# An antibody Fv against a thioesterase domain-containing protein

An aspartate in a target loop, approached by the CDR3 loops of both antibody chains, marks this site on a thioesterase domain-containing protein from Actinomycetota. Beside it lie a face of β-strands, a loop bearing a phenylalanine and a pair of adjacent arginines.

Target sequence: MANAEQPSDPPAAKPDGAALARGWLESSPFVALLGIRLERMEPDRADLSMPFSDSLPTLGDIVHGGAISSLIDTAAATAAWSGAEVPERPRASTVGLTVDFLAPARRQGLAAHARVVRRGGTGLCFCQVSVAADDGTQVALALVTYQL

Starting Fv: VH: EVQLQESGPSLVKPSQTLSLTCSVTGDSVKDDAWSWIRKFPGNKLEYMGYISVDGNTYYHPSLKSRISITRDTSKNQYYLQLNSVTTEDTATYYCASQQKMVWGAGTTVTVSS VL: DIVLTQSPATLSVTPGDSVSLSCRASQSIYSTLHWYQQKSHESPRLLIKYADELESGIPSRFSGSGSGTDFTLSINSVETEDFGMYFCQQRYPFSSTFGGGTKLEIK

Structure prediction before any mutation:
Amino acid sequence: MANAEQPSDPPAAKPDGAALARGWLESSPFVALLGIRLERMEPDRADLSMPFSDSLPTLGDIVHGGAISSLIDTAAATAAWSGAEVPERPRASTVGLTVDFLAPARRQGLAAHARVVRRGGTGLCFCQVSVAADDGTQVALALVTYQL
Amino acid sequence: EVQLQESGPSLVKPSQTLSLTCSVTGDSVKDDAWSWIRKFPGNKLEYMGYISVDGNTYYHPSLKSRISITRDTSKNQYYLQLNSVTTEDTATYYCASQQKMVWGAGTTVTVSS
Amino acid sequence: DIVLTQSPATLSVTPGDSVSLSCRASQSIYSTLHWYQQKSHESPRLLIKYADELESGIPSRFSGSGSGTDFTLSINSVETEDFGMYFCQQRYPFSSTFGGGTKLEIK
Repeated sequence: MANAEQPSDPPAAKPDGAALARGWLESSPFVALLGIRLERMEPDRADLSMPFSDSLPTLGDIVHGGAISSLIDTAAATAAWSGAEVPERPRASTVGLTVDFLAPARRQGLAAHARVVRRGGTGLCFCQVSVAADDGTQVALALVTYQL
Repeated sequence: EVQLQESGPSLVKPSQTLSLTCSVTGDSVKDDAWSWIRKFPGNKLEYMGYISVDGNTYYHPSLKSRISITRDTSKNQYYLQLNSVTTEDTATYYCASQQKMVWGAGTTVTVSS
Repeated sequence: DIVLTQSPATLSVTPGDSVSLSCRASQSIYSTLHWYQQKSHESPRLLIKYADELESGIPSRFSGSGSGTDFTLSINSVETEDFGMYFCQQRYPFSSTFGGGTKLEIK
């Protein structure tokens, strides 16, 4: 969340992390391939969806764990940026991703809820992500370490 | 075997808060996601929102500023609160299980002076 | 916003007739379409989930078909207890939408 700038002509405001994240979500070919959408973003928090499509299952009707992991990664990155200012030369990456798959998701869209639980020095972000199916079943829980 | 029962006032005055309770039997409230749906005069259905197993809530955008869905696992109930009602909120209100796709019988609420 | 359009609005038939009810989505929803029956003063009853999966306890004269944008609920040899309202539902993350309904009535 950017602070309100005063009319006293401070240096031009740089794009905030939320704006950067929206731009990446709109333009990423992989996000488009999976159908991932931004639903809500607040500082340190992001809610994303991945509606069901026929391209998401493994064999049969069960949504692929890799697609779920990709949703998780995207949600964590979005949450990490949502509370950040964009540095002069942004370099960011997922450092660690641990996913516990709790239940299968058959023919269902998924909702991911990411929040930053701690920001370390030098831009390190520790994120928690939960994933639920359209019927509310908890599908996955994850911890993500993201370097801004 | 899951049964849901709506309860609350049948008449609410404009500008007041509508409060409804859904009592659940045959399942535990903590083990499912639970929604509120309303049917307007003329049979139009509107999905109002739900509370997920992990306690996160999701609301129809037109209601976001006025709606609250909460649960009490010790009473095996969940609740709808709709603030600042108008006559346009007159409807039959249903609670429903997301996983089992089972609905209550509904309770009709009239908003009138 | 995904809009579900049901047709016809009313369908008048004689018991024993076979009928088809239409639900059309404004964009592809793949197979995430569900069908309900609601009789007067009763809760809605799930008939078909995921376009073509018959719910346990529902008579086999009910069937569903379709994917993408066009969906059909079929009733083979309508019985007197089948008269009432039928509506489709689509669920997606964070929300859901419903069709306007088809009233099935005795001719």

However plausible, the structures and binding effects described here are computed, and none has been measured. Numbering is sequential along each chain. Each design derives from the parent, meaning the best design so far.

## The strand face and the flanking loops

The predicted effect of heavy-chain N56F is much weaker binding. In the parent, this CDR-H2 asparagine only grazes target R45 and H113. The mutant cannot be placed reliably on the target, so its contacts offer no explanation, and the parent stands.

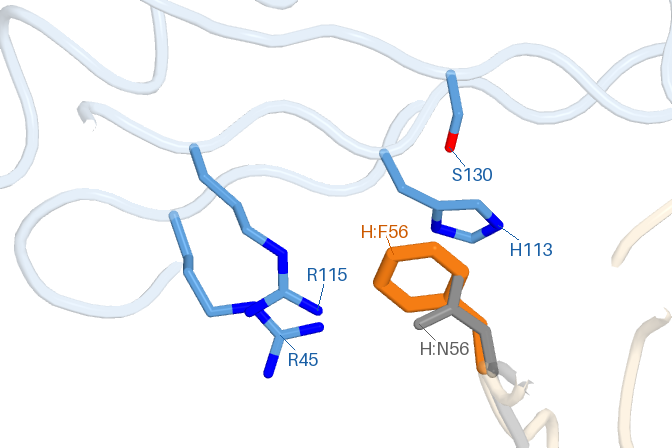
Heavy-chain N56F near target R45, H113, R115 and S130, with the old side chain in gray, the new one in orange and target residues in blue. Here and below, any dashes link polar atoms that lie close in one sampled model; the description keeps to bonds found in a majority of the models.

With heavy-chain Q99E, the complex is expected to form far less readily. The CDR-H3 glutamine rests against target D135, the loop aspartate, and hydrogen-bonds to T137. No dependable pose emerges for glutamate, which plausibly suffers from bringing a negative charge next to D135. Glutamine stays.

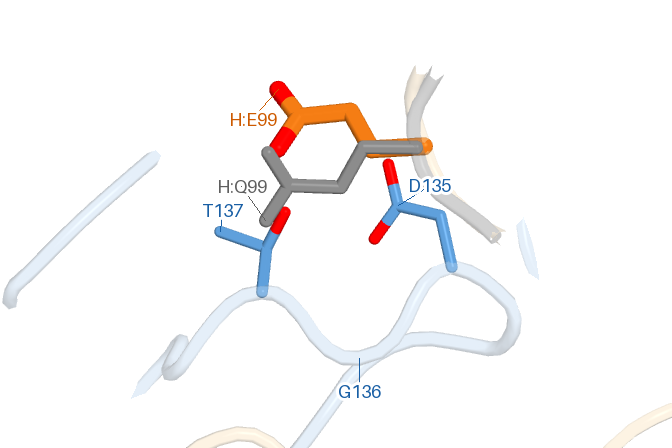
Heavy-chain Q99E, overlaid on the parent's pose, with target D135, G136 and T137.

Light-chain F94W is predicted to make the Fv a much poorer binder. The CDR-L3 phenylalanine lies across target E39, D47, L48, S49, A111 and H113 on the strand face. The larger indole may not fit there, although the mutant's placement is too uncertain to show this. The mutation is dropped.

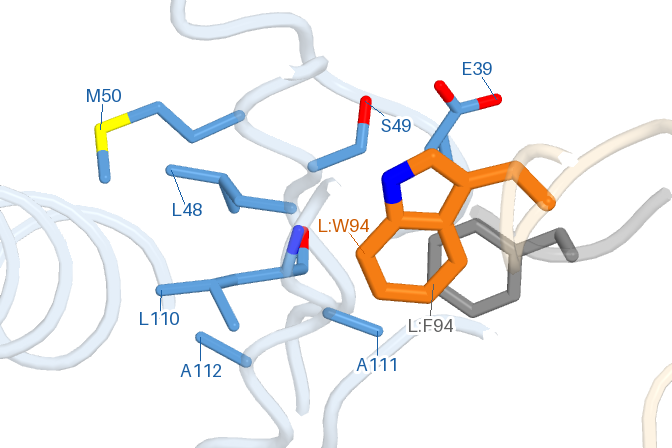
Light-chain F94W, overlaid on the parent's pose, among target residues including E39, S49 and A111.

Heavy-chain V53L with light-chain T32M and F94L may render the Fv far less potent in predicted binding. In the parent, the valine contacts target Q138, the threonine meets target F52 and the phenylalanine covers the strands. The design yields no trustworthy complex and is set aside, with no single mutation identifiable as the cause.

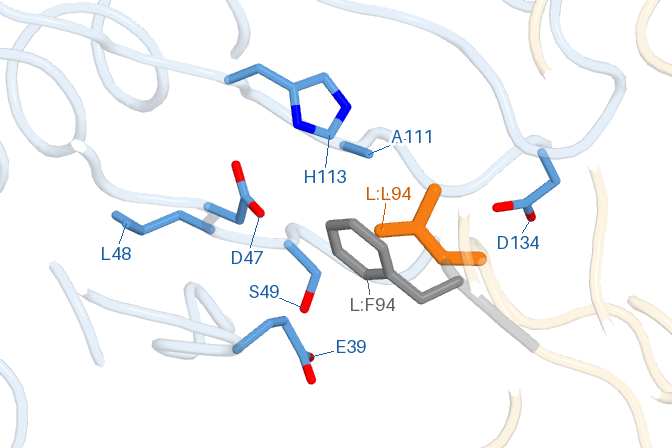
Light-chain F94L, overlaid on the parent's pose, with target residues including E39, S49, A111 and H113.

For heavy-chain D32L and A33V with light-chain Y50F, modelled binding suffers greatly. Both original CDR-H1 residues skim target D135, the alanine also G136, while the CDR-L2 tyrosine leans on target R107. The mutations add hydrophobic bulk or remove polar groups beside charged residues, but without a credible pose their effects cannot be traced. None is kept.

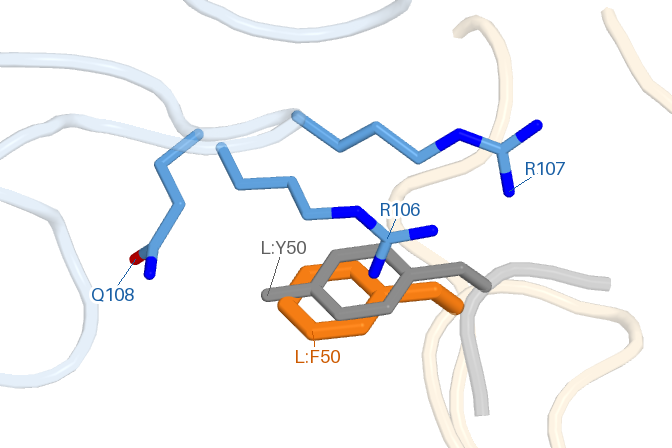
Light-chain Y50F beside target R106, R107 and Q108.

## CDR-H2 and the light-chain contacts

The expected effect of heavy-chain V53Y and N56F with light-chain Y92Q is much stronger binding. Heavy-chain Y53 keeps the valine's contact with target Q138 and extends to A132, while heavy-chain F56 settles against target D47 and H113. Light-chain Y92 only brushes target D134, whereas the glutamine lies against P51 and F52 and hydrogen-bonds to the F52 backbone. Light-chain P93 loses its contact with target P51.

This design becomes the parent. Since heavy-chain N56F alone is strongly disfavored, its effect appears to depend on, or be outweighed by, the accompanying mutations. The gain cannot be assigned to any one of them.

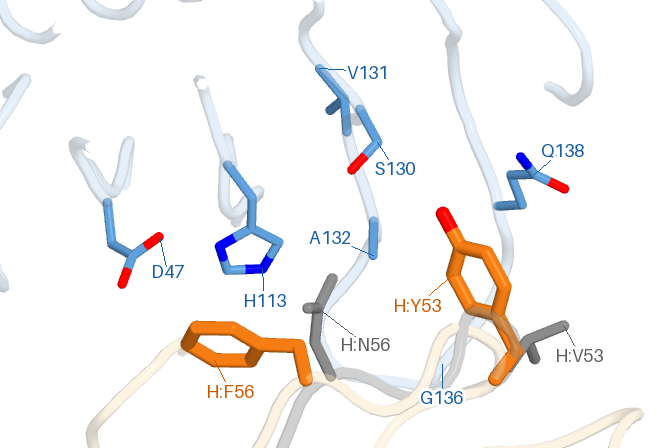
Heavy-chain V53Y and N56F with target residues including D47, H113, A132 and Q138.

If the Fv takes light-chain R91K, the complex is expected to form far less readily. Arginine and lysine alike make only marginal contact with target D134 and D135, so the cost is probably indirect. Hydrogen bonds from heavy-chain Q98 to the target D134 backbone and from light-chain Q92 to the target F52 backbone disappear, although heavy-chain Y53 gains one to the target V131 backbone. Arginine is retained.

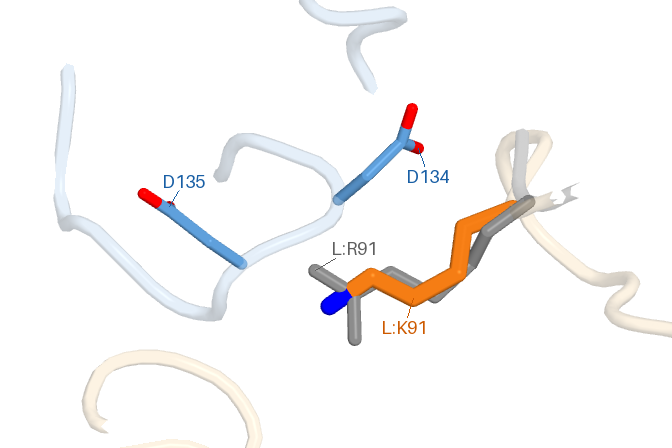
Light-chain R91K beside target D134 and D135.

Heavy-chain F56Y with light-chain E53T and F94R is predicted to give a much poorer binder. In the parent, heavy-chain F56 contacts target D47 and H113, light-chain E53 forms salt bridges with target R106 and R107, and light-chain F94 covers target E39, S49 and A111. Losing the charge pairing or the aromatic packing could each be costly, but the design has no reliable pose to consult and is discarded.

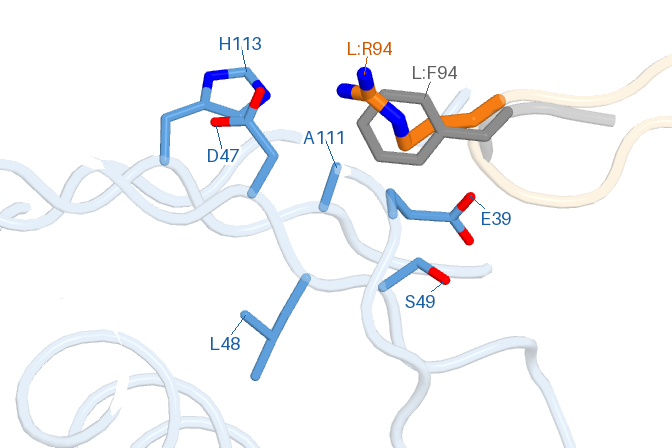
Light-chain F94R with target residues including E39, D47, S49 and A111.

Light-chain Y30L, P93Q and F94I may render the Fv far less potent in computed binding. Leucine preserves the tyrosine's contacts with target F52, S53 and D54. Glutamine trades the proline's packing against target G109, L110 and D134 for a hydrogen bond to R37, and isoleucine scarcely reaches the strands that phenylalanine covers. Light-chain Y50 and D52 also lose polar contacts with target R107, suggesting a wider loosening. The parent is unchanged.

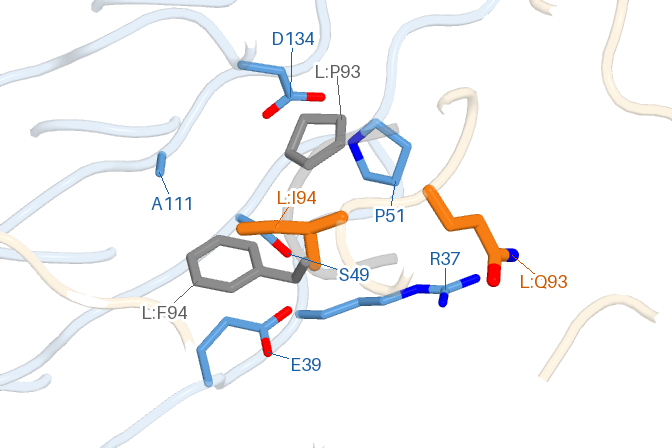
Light-chain P93Q and F94I, with the parent overlaid on the new pose, near target R37, E39, S49 and D134.

With light-chain Y30R, predicted binding suffers severely. The CDR-L1 tyrosine spans target F52, S53 and D54, but arginine holds only S53. Light-chain T32 parts from target F52, and light-chain Q92 loses its hydrogen bond there. A flexible, charged side chain seems a poor support for this loop, and tyrosine remains.

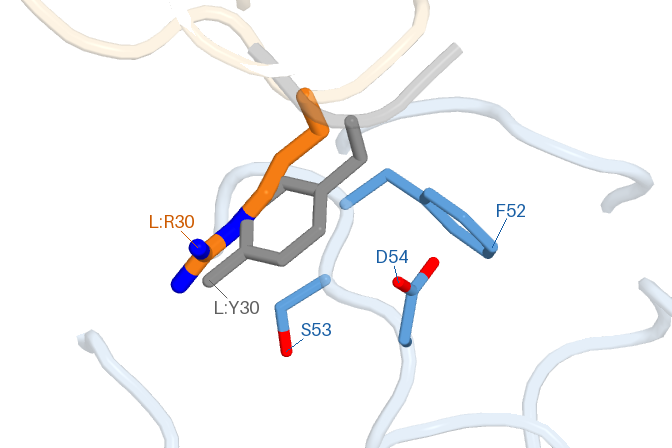
Light-chain Y30R beside target F52, S53 and D54.

## The heavy chain along target A132 to Q138

The computed effect of heavy-chain D32Y is stronger binding. The aspartate hardly touches target D135, whereas tyrosine lies against G136 and T137. The backbone hydrogen bond with target D135 passes from heavy-chain Q99 to A33, heavy-chain Y53 gains target G136, and light-chain P93 regains target P51. The ring probably benefits from the backbone exposed at glycine, and removing an acid near D135 may also help. This design becomes the parent.

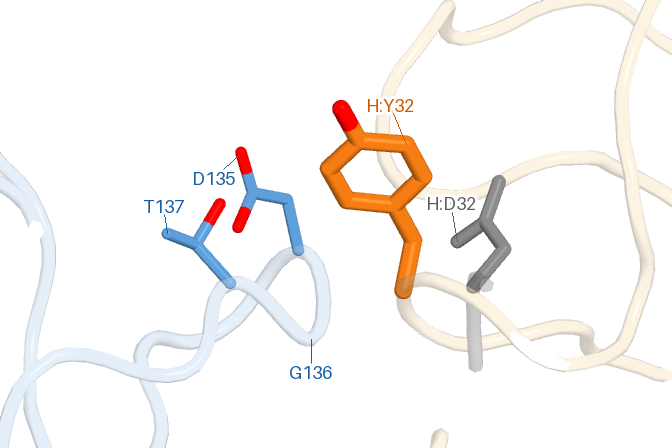
Heavy-chain D32Y with target D135, G136 and T137.

With heavy-chain Y53Q, the complex is expected to form much less readily. The tyrosine's packing across target A132, G136 and Q138 gives way to a hydrogen bond with the Q138 backbone. Heavy-chain D54 gains a hydrogen bond to target S130, but heavy-chain Y32 loses target G136 and heavy-chain A33 its bond to target D135. The new polar contacts apparently cannot replace the ring, which stays.

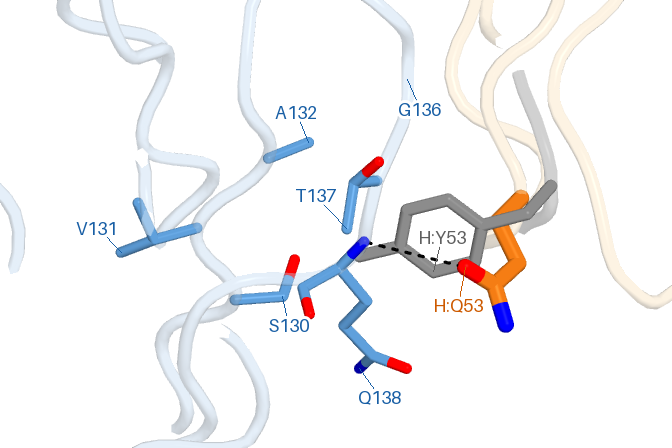
Heavy-chain Y53Q with target residues including S130, A132, G136 and Q138.

Heavy-chain S52D is predicted to make the Fv a better binder. Serine lightly touches target G136, and aspartate just as lightly touches H113 and A132. A favorable polar interaction with the histidine is conceivable, but the contacts do not explain the gain. The mutation is carried forward into a new parent.

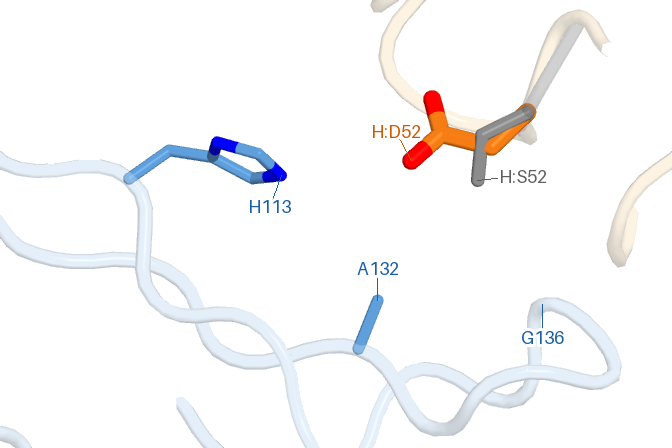
Heavy-chain S52D near target H113, A132 and G136.

## CDR-L3 and CDR-L2 around the arginine loop

Light-chain P93D may render the Fv less potent in modelled binding. Proline nestles against target S49, P51, G109 and L110, while aspartate merely grazes R37. Light-chain Q92 loses its packing against target P51 and F52, and light-chain D52 its salt bridge to target R107, although light-chain F94 gains target L110 and D134. A compact, nonpolar ring seems better suited here, and proline is kept.

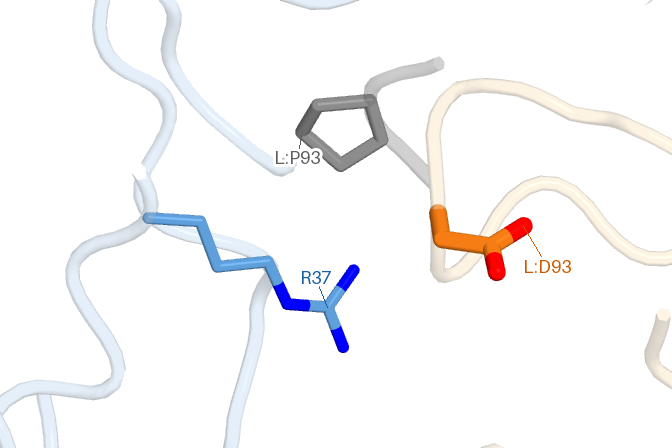
Light-chain P93D near target R37, with the parent overlaid on the new pose.

For light-chain Y50H, predicted binding is essentially unaffected. Histidine keeps both the backbone hydrogen bond and the packing with target R107, giving up only Q108. A smaller ring thus appears sufficient beside the arginine, but it brings no advantage, and the parent keeps tyrosine.

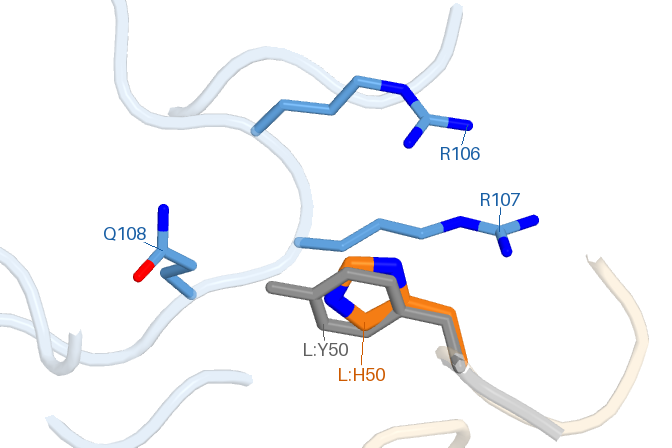
Light-chain Y50H beside target R106, R107 and Q108.

## Packing on either side of the aspartate loop

The predicted effect of heavy-chain Y53D and Q99S with light-chain P93H is much weaker binding. Aspartate only skims target G136 and Q138, where tyrosine packs, while serine maintains the glutamine's contact with target D135. Of the proline's target partners, histidine retains just P51, and the salt bridge from light-chain D52 to target R107 is lost. Reduced packing by either chain could be responsible, and the design is not kept.

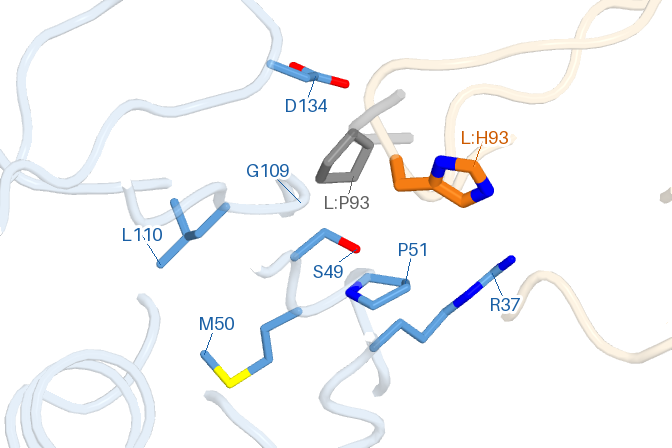
Light-chain P93H with target residues including S49, P51, G109 and L110.

If heavy-chain Y53V restores the starting residue, the complex is expected to form far less readily. Valine gives up the packing across target A132, G136 and Q138, only just reaching G136. As with Y53Q, heavy-chain Y32 loses target G136 and heavy-chain A33 its bond to target D135. Heavy-chain Q99 recovers hydrogen bonds to target D135 and T137, evidently without compensating. The tyrosine, which seems also to support CDR-H1, is retained.

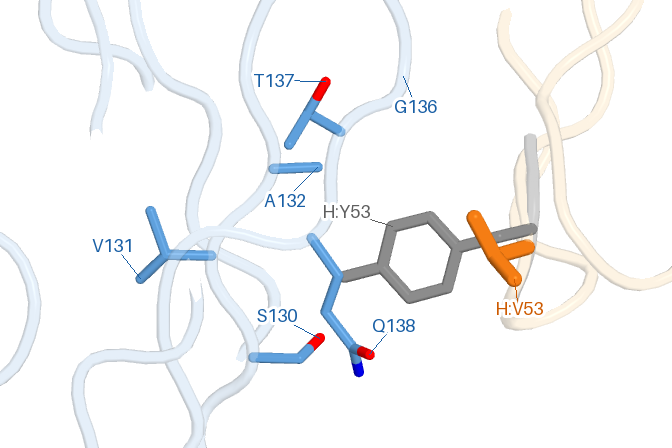
Heavy-chain Y53V with target residues including A132, G136 and Q138.

## The whole interface

The best design carries heavy-chain D32Y, S52D, V53Y and N56F with light-chain Y92Q. It is predicted to bind far better than the starting Fv, and its interface is modelled with confidence.

Final Fv: VH: EVQLQESGPSLVKPSQTLSLTCSVTGDSVKDYAWSWIRKFPGNKLEYMGYIDYDGFTYYHPSLKSRISITRDTSKNQYYLQLNSVTTEDTATYYCASQQKMVWGAGTTVTVSS VL: DIVLTQSPATLSVTPGDSVSLSCRASQSIYSTLHWYQQKSHESPRLLIKYADELESGIPSRFSGSGSGTDFTLSINSVETEDFGMYFCQQRQPFSSTFGGGTKLEIK

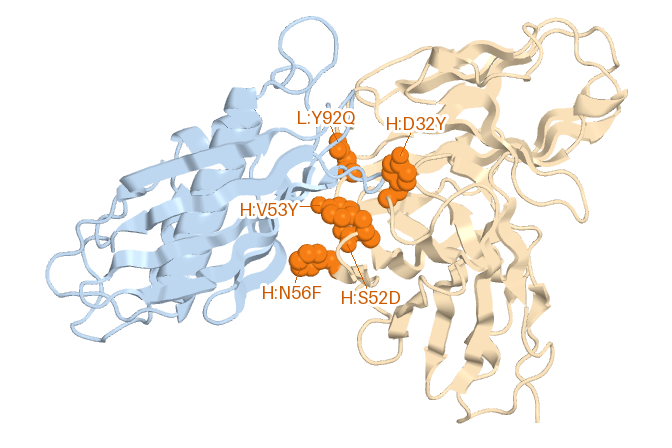
The final complex, with the target in pale blue, the Fv in pale orange and side chains that differ from the start as orange spheres.

In the heavy chain, the predictions favor tyrosines at 32 and 53 to cover target A132 and G136 to Q138, with the neutral heavy-chain Q98 and Q99 against target D135. Heavy-chain D52 helps for reasons that remain unclear. Heavy-chain F56 on target H113 and light-chain Q92 on the target F52 backbone are supported only as part of a combination.

In the light chain, they favor Y30 along target F52 to D54, with compact P93 and flat F94 on the strand face. Target R106 and R107 are met by the acidic light-chain D52 and E53, and by a ring at light-chain 50, where tyrosine and histidine serve about equally.

The predictions disfavor smaller, nonaromatic residues at heavy-chain 53 and glutamate at heavy-chain 99. In the light chain, they argue against arginine at 30, aspartate at 93 and even the conservative-looking R91K and F94W. Above all, they discourage trading broad ring packing for an isolated hydrogen bond.